The starting design was a 78-residue minibinder that lay with two helices against its target, an ABM domain-containing protein from Actinomycetes.

Target sequence: MILIVVKFNVLPQFQDSWPSITRAFTADTRNEEGNLWFEWSRSIDRDDEYVLVEAFRDTHAGETHVASDHFRQGLESIRPTLAETPLIIHTEVASSQWSHMAELAVNHEPTH

Starting binder sequence: VSAEIERMIRFLRRELRRPRRRMRRLEARRQQTPAGSPEADRLARLYERAERRARRLSNRLFDYLLRRAMEEVEAANQ

Predicted starting complex, target first:
Amino acid sequence: MILIVVKFNVLPQFQDSWPSITRAFTADTRNEEGNLWFEWSRSIDRDDEYVLVEAFRDTHAGETHVASDHFRQGLESIRPTLAETPLIIHTEVASSQWSHMAELAVNHEPTH
Amino acid sequence: VSAEIERMIRFLRRELRRPRRRMRRLEARRQQTPAGSPEADRLARLYERAERRARRLSNRLFDYLLRRAMEEVEAANQ
């Protein structure tokens, strides 16, 4: 599995419209057979920062993604909205499965 | 698109074949070995070594795939 995390710092005028600006890119990426996740979050520490967490089944799936028309179009839509060059970390990981964090197990069994 | 980038992509794909094949063989042997045995521990260490090599090569390969995609975008915009 190829795990990718990207930090986007967005100009003030585009920060609230980010979901709309990225909607087509998000939808088209999630339609790729090899896409496992493509999830946006907004930083609670920096009002201008969106974090993308994405995963692809393997290197071929990652290649398909970066070679796609919607990747190119997504970058073109995003480029004018940025305050700075995005930061990226990517790595191959052996597991593609989420597991429960036992230290924070949640029990909703009511006592009344 | 740069001929060097295409050569590096082909090279890294070839280099990935051996450590990935080794991982598959080691995993199959681990499944047939009693858990907690000295042989199971040895196979786990060998698997981790092959996995680290595959990960380093895969990360470099994805860097070159991104570079190729960016060159194609730049060429299309000219």
């Amino acid at each position: 599995m190829i795990l990718i995390v990207v930090k986007f710092n967005v100009l003030p005028q585009f920060q609230d419209s980010w979901p709309s600006i990225t909607r087509a890119f998000t939808a088209d990426t999630r339609n790729e057979e090899g896409n496992l996740w493509f999830e946006w979050s907004r930083s609670i520490d920096r009002d201008d920062e969106y974090v993308l967490v994405e995963a692809f089944r393997d290197t071929h799936a990652g290649e398909t993604h970066v070679a796609s028309d919607h990747f190119r179009q997504g970058l073109e839509s995003i480029r004018p909205t940025l305050a700075e060059t995005p930061l990226i970390i990517h790595t191959e990981v052996a597991s593609s499965q989420w597991s429960h964090m036992a230290e924070l197990a949640v029990n909703h069994e009511p006592t009344h | 698109v740069s001929a060097e980038i295409e050569r590096m992509i082909r090279f890294l794909r070839r280099e990935l074949r051996r450590p990935r094949r080794r991982m598959r063989r080691l995993e199959a042997r681990r499944q047939q070995t009693p858990a907690g045995s000295p042989e199971a521990d040895r196979l786990a260490r060998l698997y981790e070594r092959a996995e680290r090599r595959a990960r380093r090569l895969s990360n470099r390969l994805f860097d070159y795939l991104l570079r190729r995609a960016m060159e194609e975008v730049e060429a299309a915009n000219q």

The binder's second helix supplied most of the interface. Its R55, S58, N59 and D63 followed the target strand from H90 to E92, while F62 sat among target I4, G62, V66 and H90. Further along, binder residues from L65 to V73 met the target's helical surface between E63 and L75. From the first helix, R13 reached target E63, and R20 reached target T59 and E92.

All structures and outcomes here were computed rather than measured, with each effect judged by comparing predicted interfaces.

## Step 1: F62W

With F62W, the design scored far below the starting sequence. The phenylalanine had fitted between target I4 and H90 on the strands and G62 and V66 on a helix. The variant could not be placed reliably, suggesting that the larger indole ring did not fit this space.

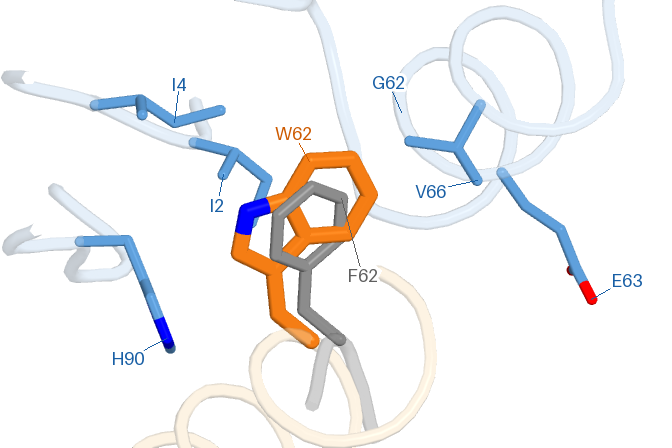
Binder F62W, with the old side chain in gray, the new one in orange, and target residues including I4, G62, V66 and H90 in blue. Only one of the repeated predictions is pictured each time, with dashes for its possible hydrogen bonds; a bond that most other predictions lack is treated as absent in the text.

## Step 2: L66F

Predicted affinity decreased sharply with L66F. The leucine had rested against target V66, and with phenylalanine the binder had no dependable position. A rigid ring may be harder to accommodate here than a smaller aliphatic side chain.

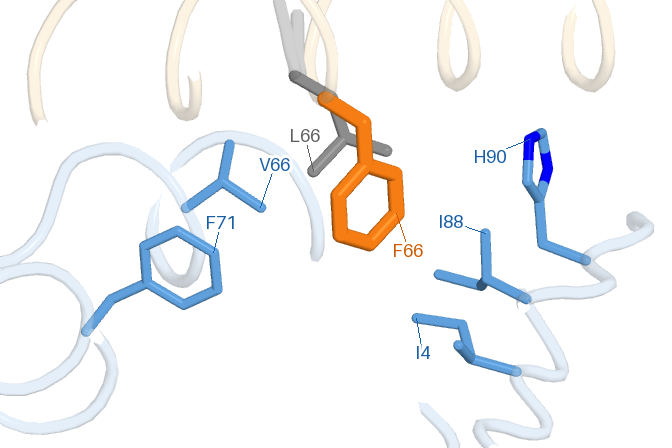
Binder L66F near target I4, V66, F71, I88 and H90.

## Step 3: R20M

The predicted effect of R20M was strongly negative. On the first helix, the arginine had formed a hydrogen bond to target T59 and a salt bridge with target E92. Methionine is uncharged and its side chain cannot donate hydrogen bonds, which may explain why the binder's placement became uncertain.

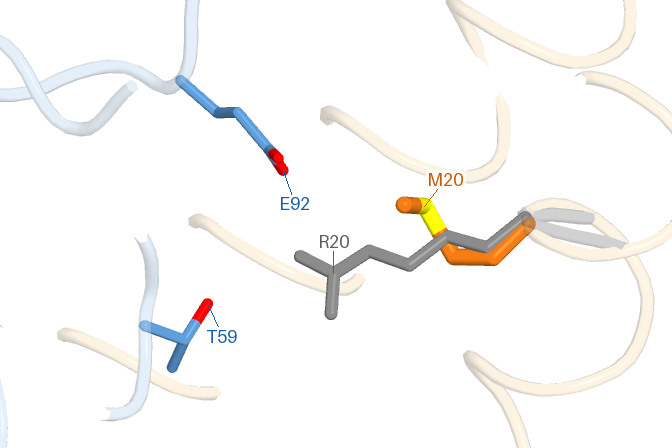
Binder R20M, laid onto the earlier design's pose, beside target T59 and E92.

## Step 4: R55F and V73M

Together, R55F and V73M came out ahead in the prediction. Binder R55 had touched only target E92, whereas F55 also covered V93 and A94. Toward the other end of the helix, M73 kept the contact with target R72 and added L75. Both mutations reached more nonpolar surface, plausibly outweighing the loss of the salt bridge between binder R20 and target E92, although neither can be credited alone. Both were carried forward into the parent sequence, the best design so far.

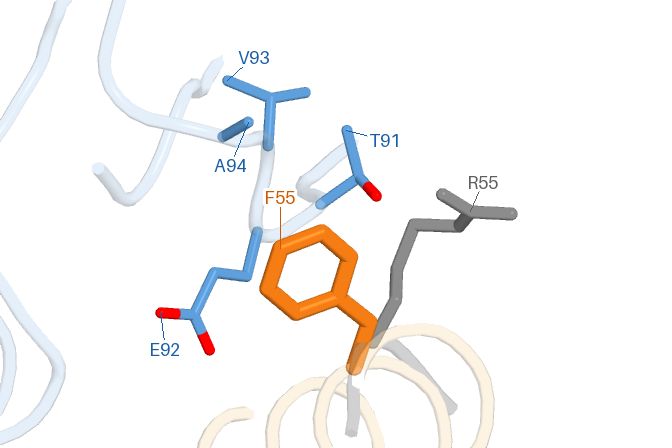
Binder R55F alongside target T91, E92, V93 and A94.

## Step 5: F62W

Tried again on the new parent sequence, F62W ranked far worse. The phenylalanine's fit among target I4, G62, V66 and H90 once more gave way to an uncertain arrangement. The changes elsewhere on the helix had apparently not made tryptophan any easier to accept.

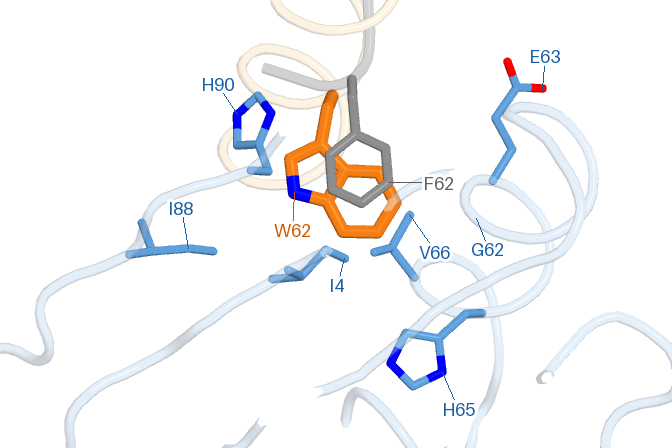
Binder F62W among target residues including I4, G62, H65, V66 and H90.

## Step 6: F55N

F55N brought a large decrease in predicted affinity. The ring had lain across target E92, V93 and A94, and with asparagine no convincing complex emerged. A short, polar amide is probably a poor cover for this stretch.

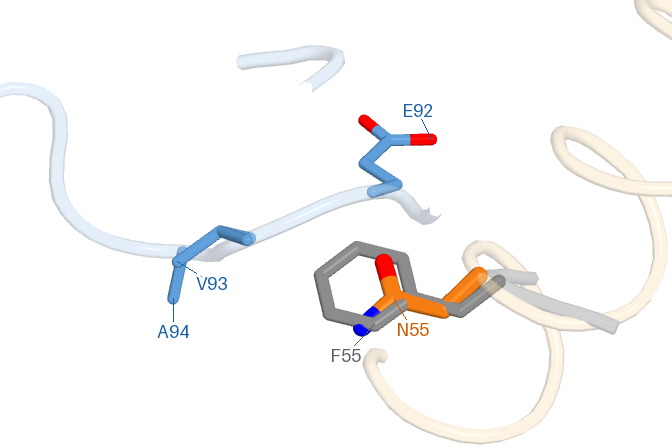
Binder F55N beside target E92, V93 and A94.

## Step 7: R68Y

The R68Y variant scored below the parent sequence. Arginine had made a salt bridge with target E63, while tyrosine found no lasting contact with the target. The likely cost was the loss of a positive charge beside this glutamate.

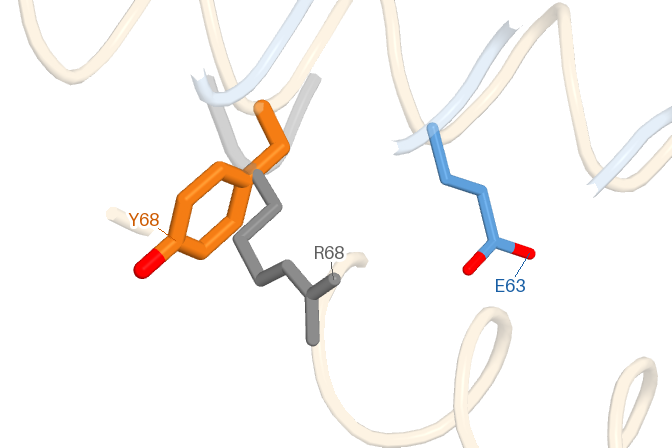
Binder R68Y and target E63.

## Step 8: F55D

F55D came out far behind in the prediction. In place of the ring's contacts with target E92, V93 and A94, there was no well-defined binding arrangement. Aspartate offers little nonpolar surface, and its negative charge may also have been repelled by target E92.

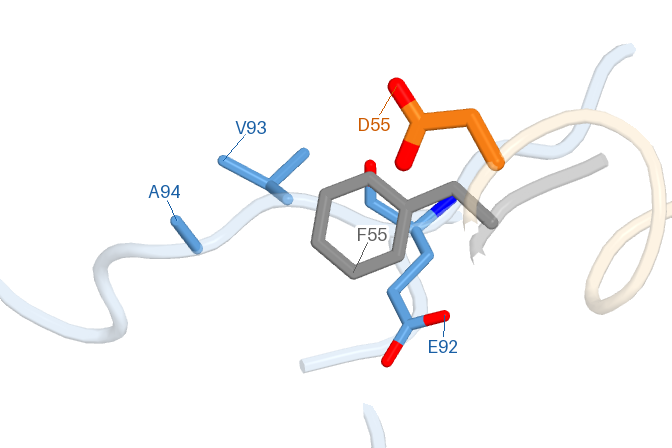
Binder F55D with target E92, V93 and A94.

## Step 9: R13K

Predicted affinity increased with R13K. Arginine and lysine both formed a salt bridge from the first helix to target E63, so the charge pairing was preserved, and the contacts did not explain the gain. K13 joined F55 and M73 in the parent sequence.

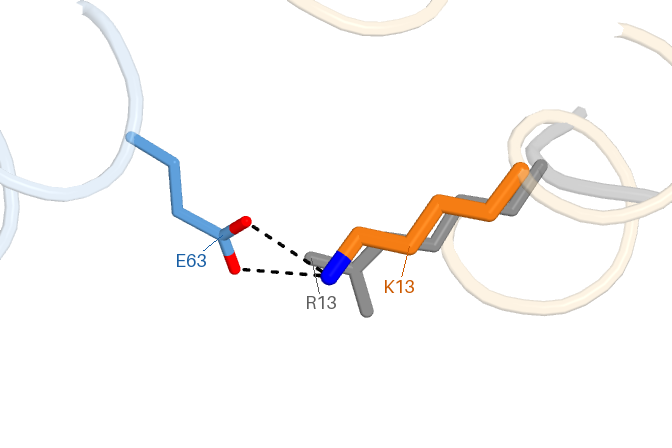
Binder R13K next to target E63.

## Step 10: D63S and L65V

The pair D63S and L65V ranked far worse than the parent sequence. Binder S63 still hydrogen-bonded to target H90, and binder V65 still touched target E63, but other contacts shifted. Binder F62 gained target I2 and lost V66, binder M73 gained target F71, and binder R20 lost its hydrogen bond to target T59. The shorter side chains may have let the helix settle differently, though their separate effects could not be told apart.

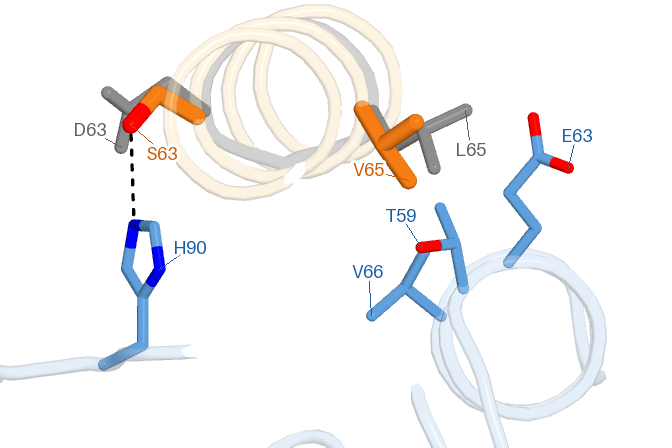
Binder L65V and D63S with target T59, E63, V66 and H90.

## Step 11: N59Y

N59Y had a large negative predicted effect. The asparagine had nestled against target T91, hydrogen-bonding to it and to the backbone of E92. Tyrosine only leaned on target H90, and that contact seemed unable to replace the amide's bonds to the strand.

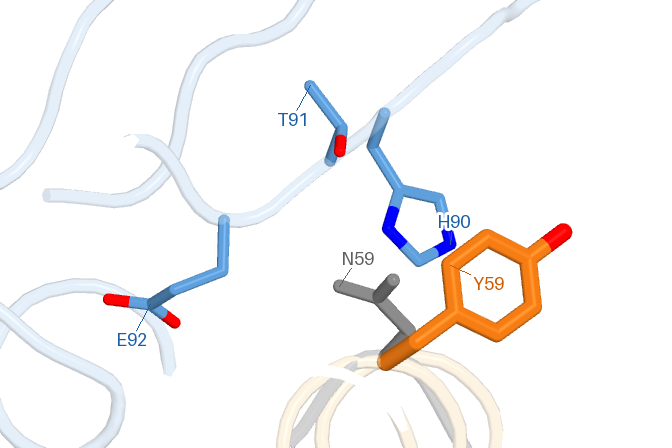
Binder N59Y by target H90, T91 and E92.

## Step 12: K13P

With K13P, predicted affinity decreased steeply. The lysine had paired with target E63, and the proline variant had no reliable position on the target. Proline removes the charge and lacks the backbone NH used in helical hydrogen bonds, so it may also have distorted the first helix.

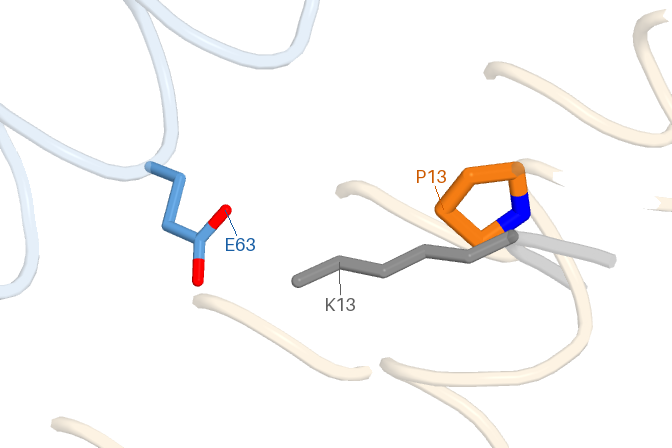
Binder K13P shown with target E63.

## Step 13: F62Q and L65M

Combining F62Q with L65M left the design far behind the parent sequence in the prediction. Binder F62 had contacted target I4, G62, V66 and H90, and binder L65 had touched target E63, but the variant's docking was uncertain. A polar glutamine in the ring's largely nonpolar site is a plausible cause, although neither mutation was tested alone.

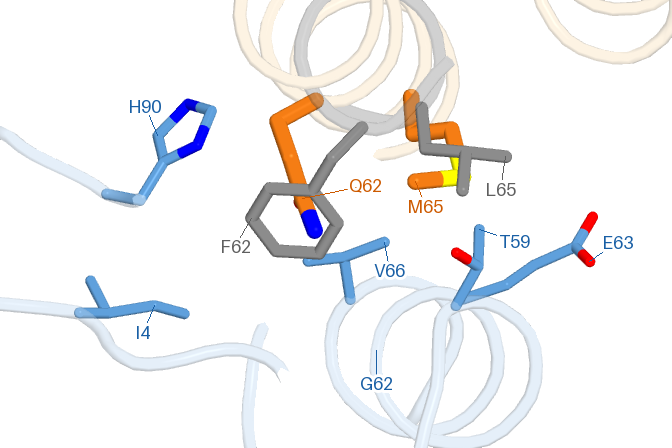
Binder F62Q and L65M amid target I4, T59, G62, E63, V66 and H90.

## Step 14: F55H

F55H scored far below the parent sequence. Histidine touched target E92, V93 and A94 just as phenylalanine had, so the contacts alone did not account for the drop. Taken with the asparagine and aspartate results, it suggested that this position needed hydrophobic character, which a polar ring did not supply.

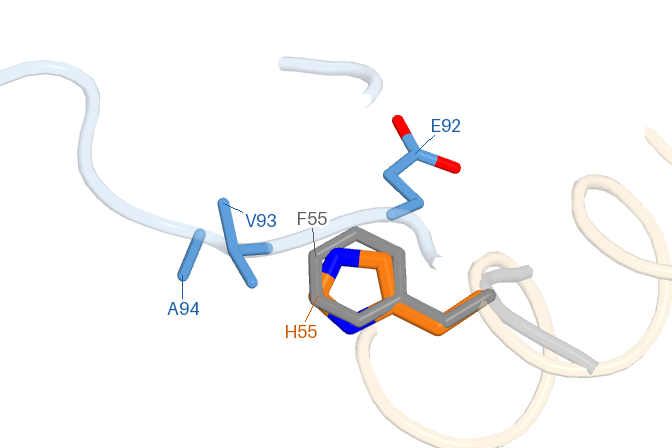
Binder F55H against target E92, V93 and A94.

## Step 15: N59Q

The N59Q variant ranked much worse. Glutamine stayed in contact with target T91, but the hydrogen bonds to T91 and the E92 backbone were replaced by bonding to the backbone of target H90. Glutamine carries the same amide as asparagine on a chain one methylene longer, so the group's exact reach appeared to matter.

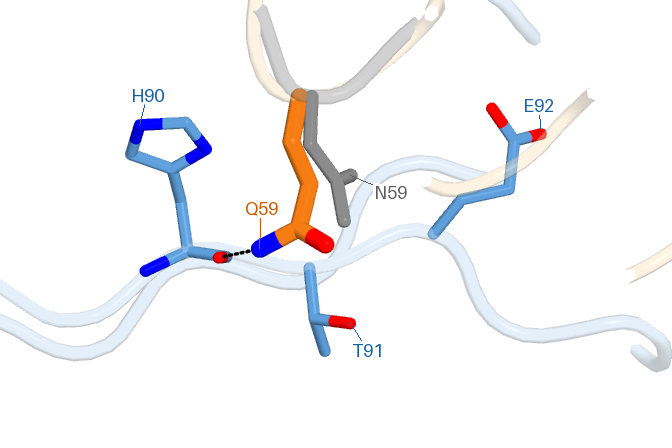
Binder N59Q along target H90, T91 and E92.

## Step 16: L66F

Repeated on the current parent sequence, L66F again had a strongly negative predicted effect. This time the ring had a defined position, reaching target F71, I88 and H90 as well as the leucine's partner, V66. Meanwhile binder F62 lost its own contact with target V66. The new ring may have crowded its neighbour one helical turn away, and touching more of the target did not make up for that.

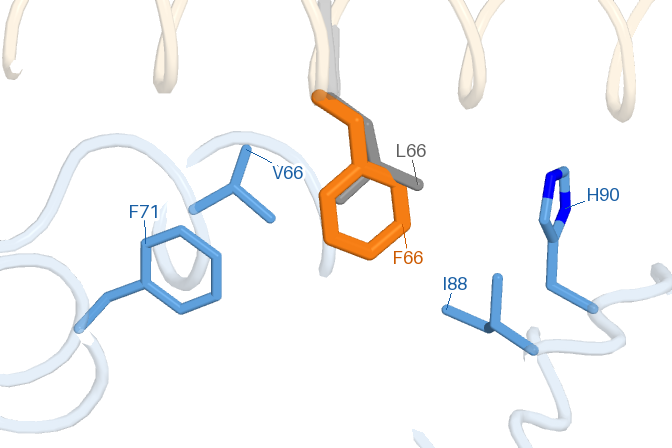
Binder L66F among target V66, F71, I88 and H90.

## Step 17: L65F

L65F scored above the parent sequence. Leucine had touched only target E63, while phenylalanine spanned E63 and V66. Binder F62 also gained target I2 and kept V66, although binder A69 lost its contact with target V66. This position seemed to have room for a ring that covered more of the target helix without displacing F62. The mutation was kept.

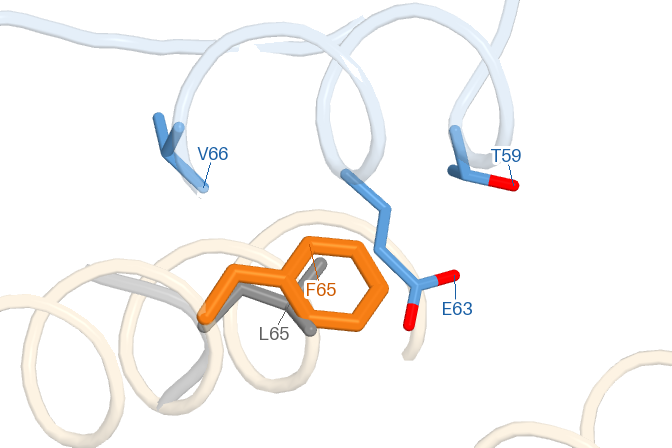
Binder L65F near target T59, E63 and V66.

## The resulting design

The best design carried R13K, R55F, L65F and V73M. It ranked far better than the starting design, and its interface was predicted with confidence.

Final binder sequence: VSAEIERMIRFLKRELRRPRRRMRRLEARRQQTPAGSPEADRLARLYERAERRAFRLSNRLFDYFLRRAMEEMEAANQ

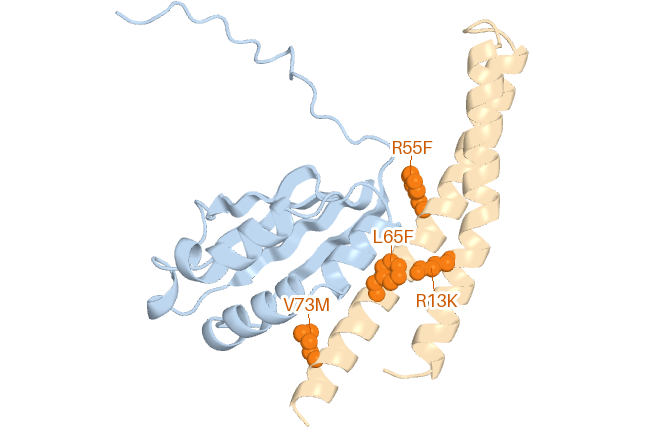
The whole final complex, with the target in pale blue, the binder in pale orange, and side chains that differ from the start as orange spheres.

## What this target wants from a binder

The predictions favored a hydrophobic centre on the binder's second helix, with F62 seated among target I2, I4, G62, V66 and H90, and with F65 and L66 flanking target V66. Toward the ends of that helix, they favored phenylalanine at 55, over target E92 to A94, together with methionine at 73, against target R72 and L75. The methionine's own contribution was never isolated.

Around this centre, the preferred designs kept specific polar partners. Binder position 59 was best served by asparagine's short amide, bonded to the backbone of target E92. Positive side chains faced the target's glutamates: K13 and R68 paired with E63, and R20 was again paired with E92 in the final design. Binder S58 and D63 hydrogen-bonded to target E92 and H90, respectively, though neither was varied alone.

The predictions disfavored extra bulk at binder positions 62 and 66, the polar replacements tried at 55, longer side chains at 59, proline at 13, and loss of the positive charge at 20 or 68. Shortening 63 and 65 together was also costly. Added hydrophobic surface was favored where it extended the interface while leaving F62 against target V66 and N59 bonded to the target strand.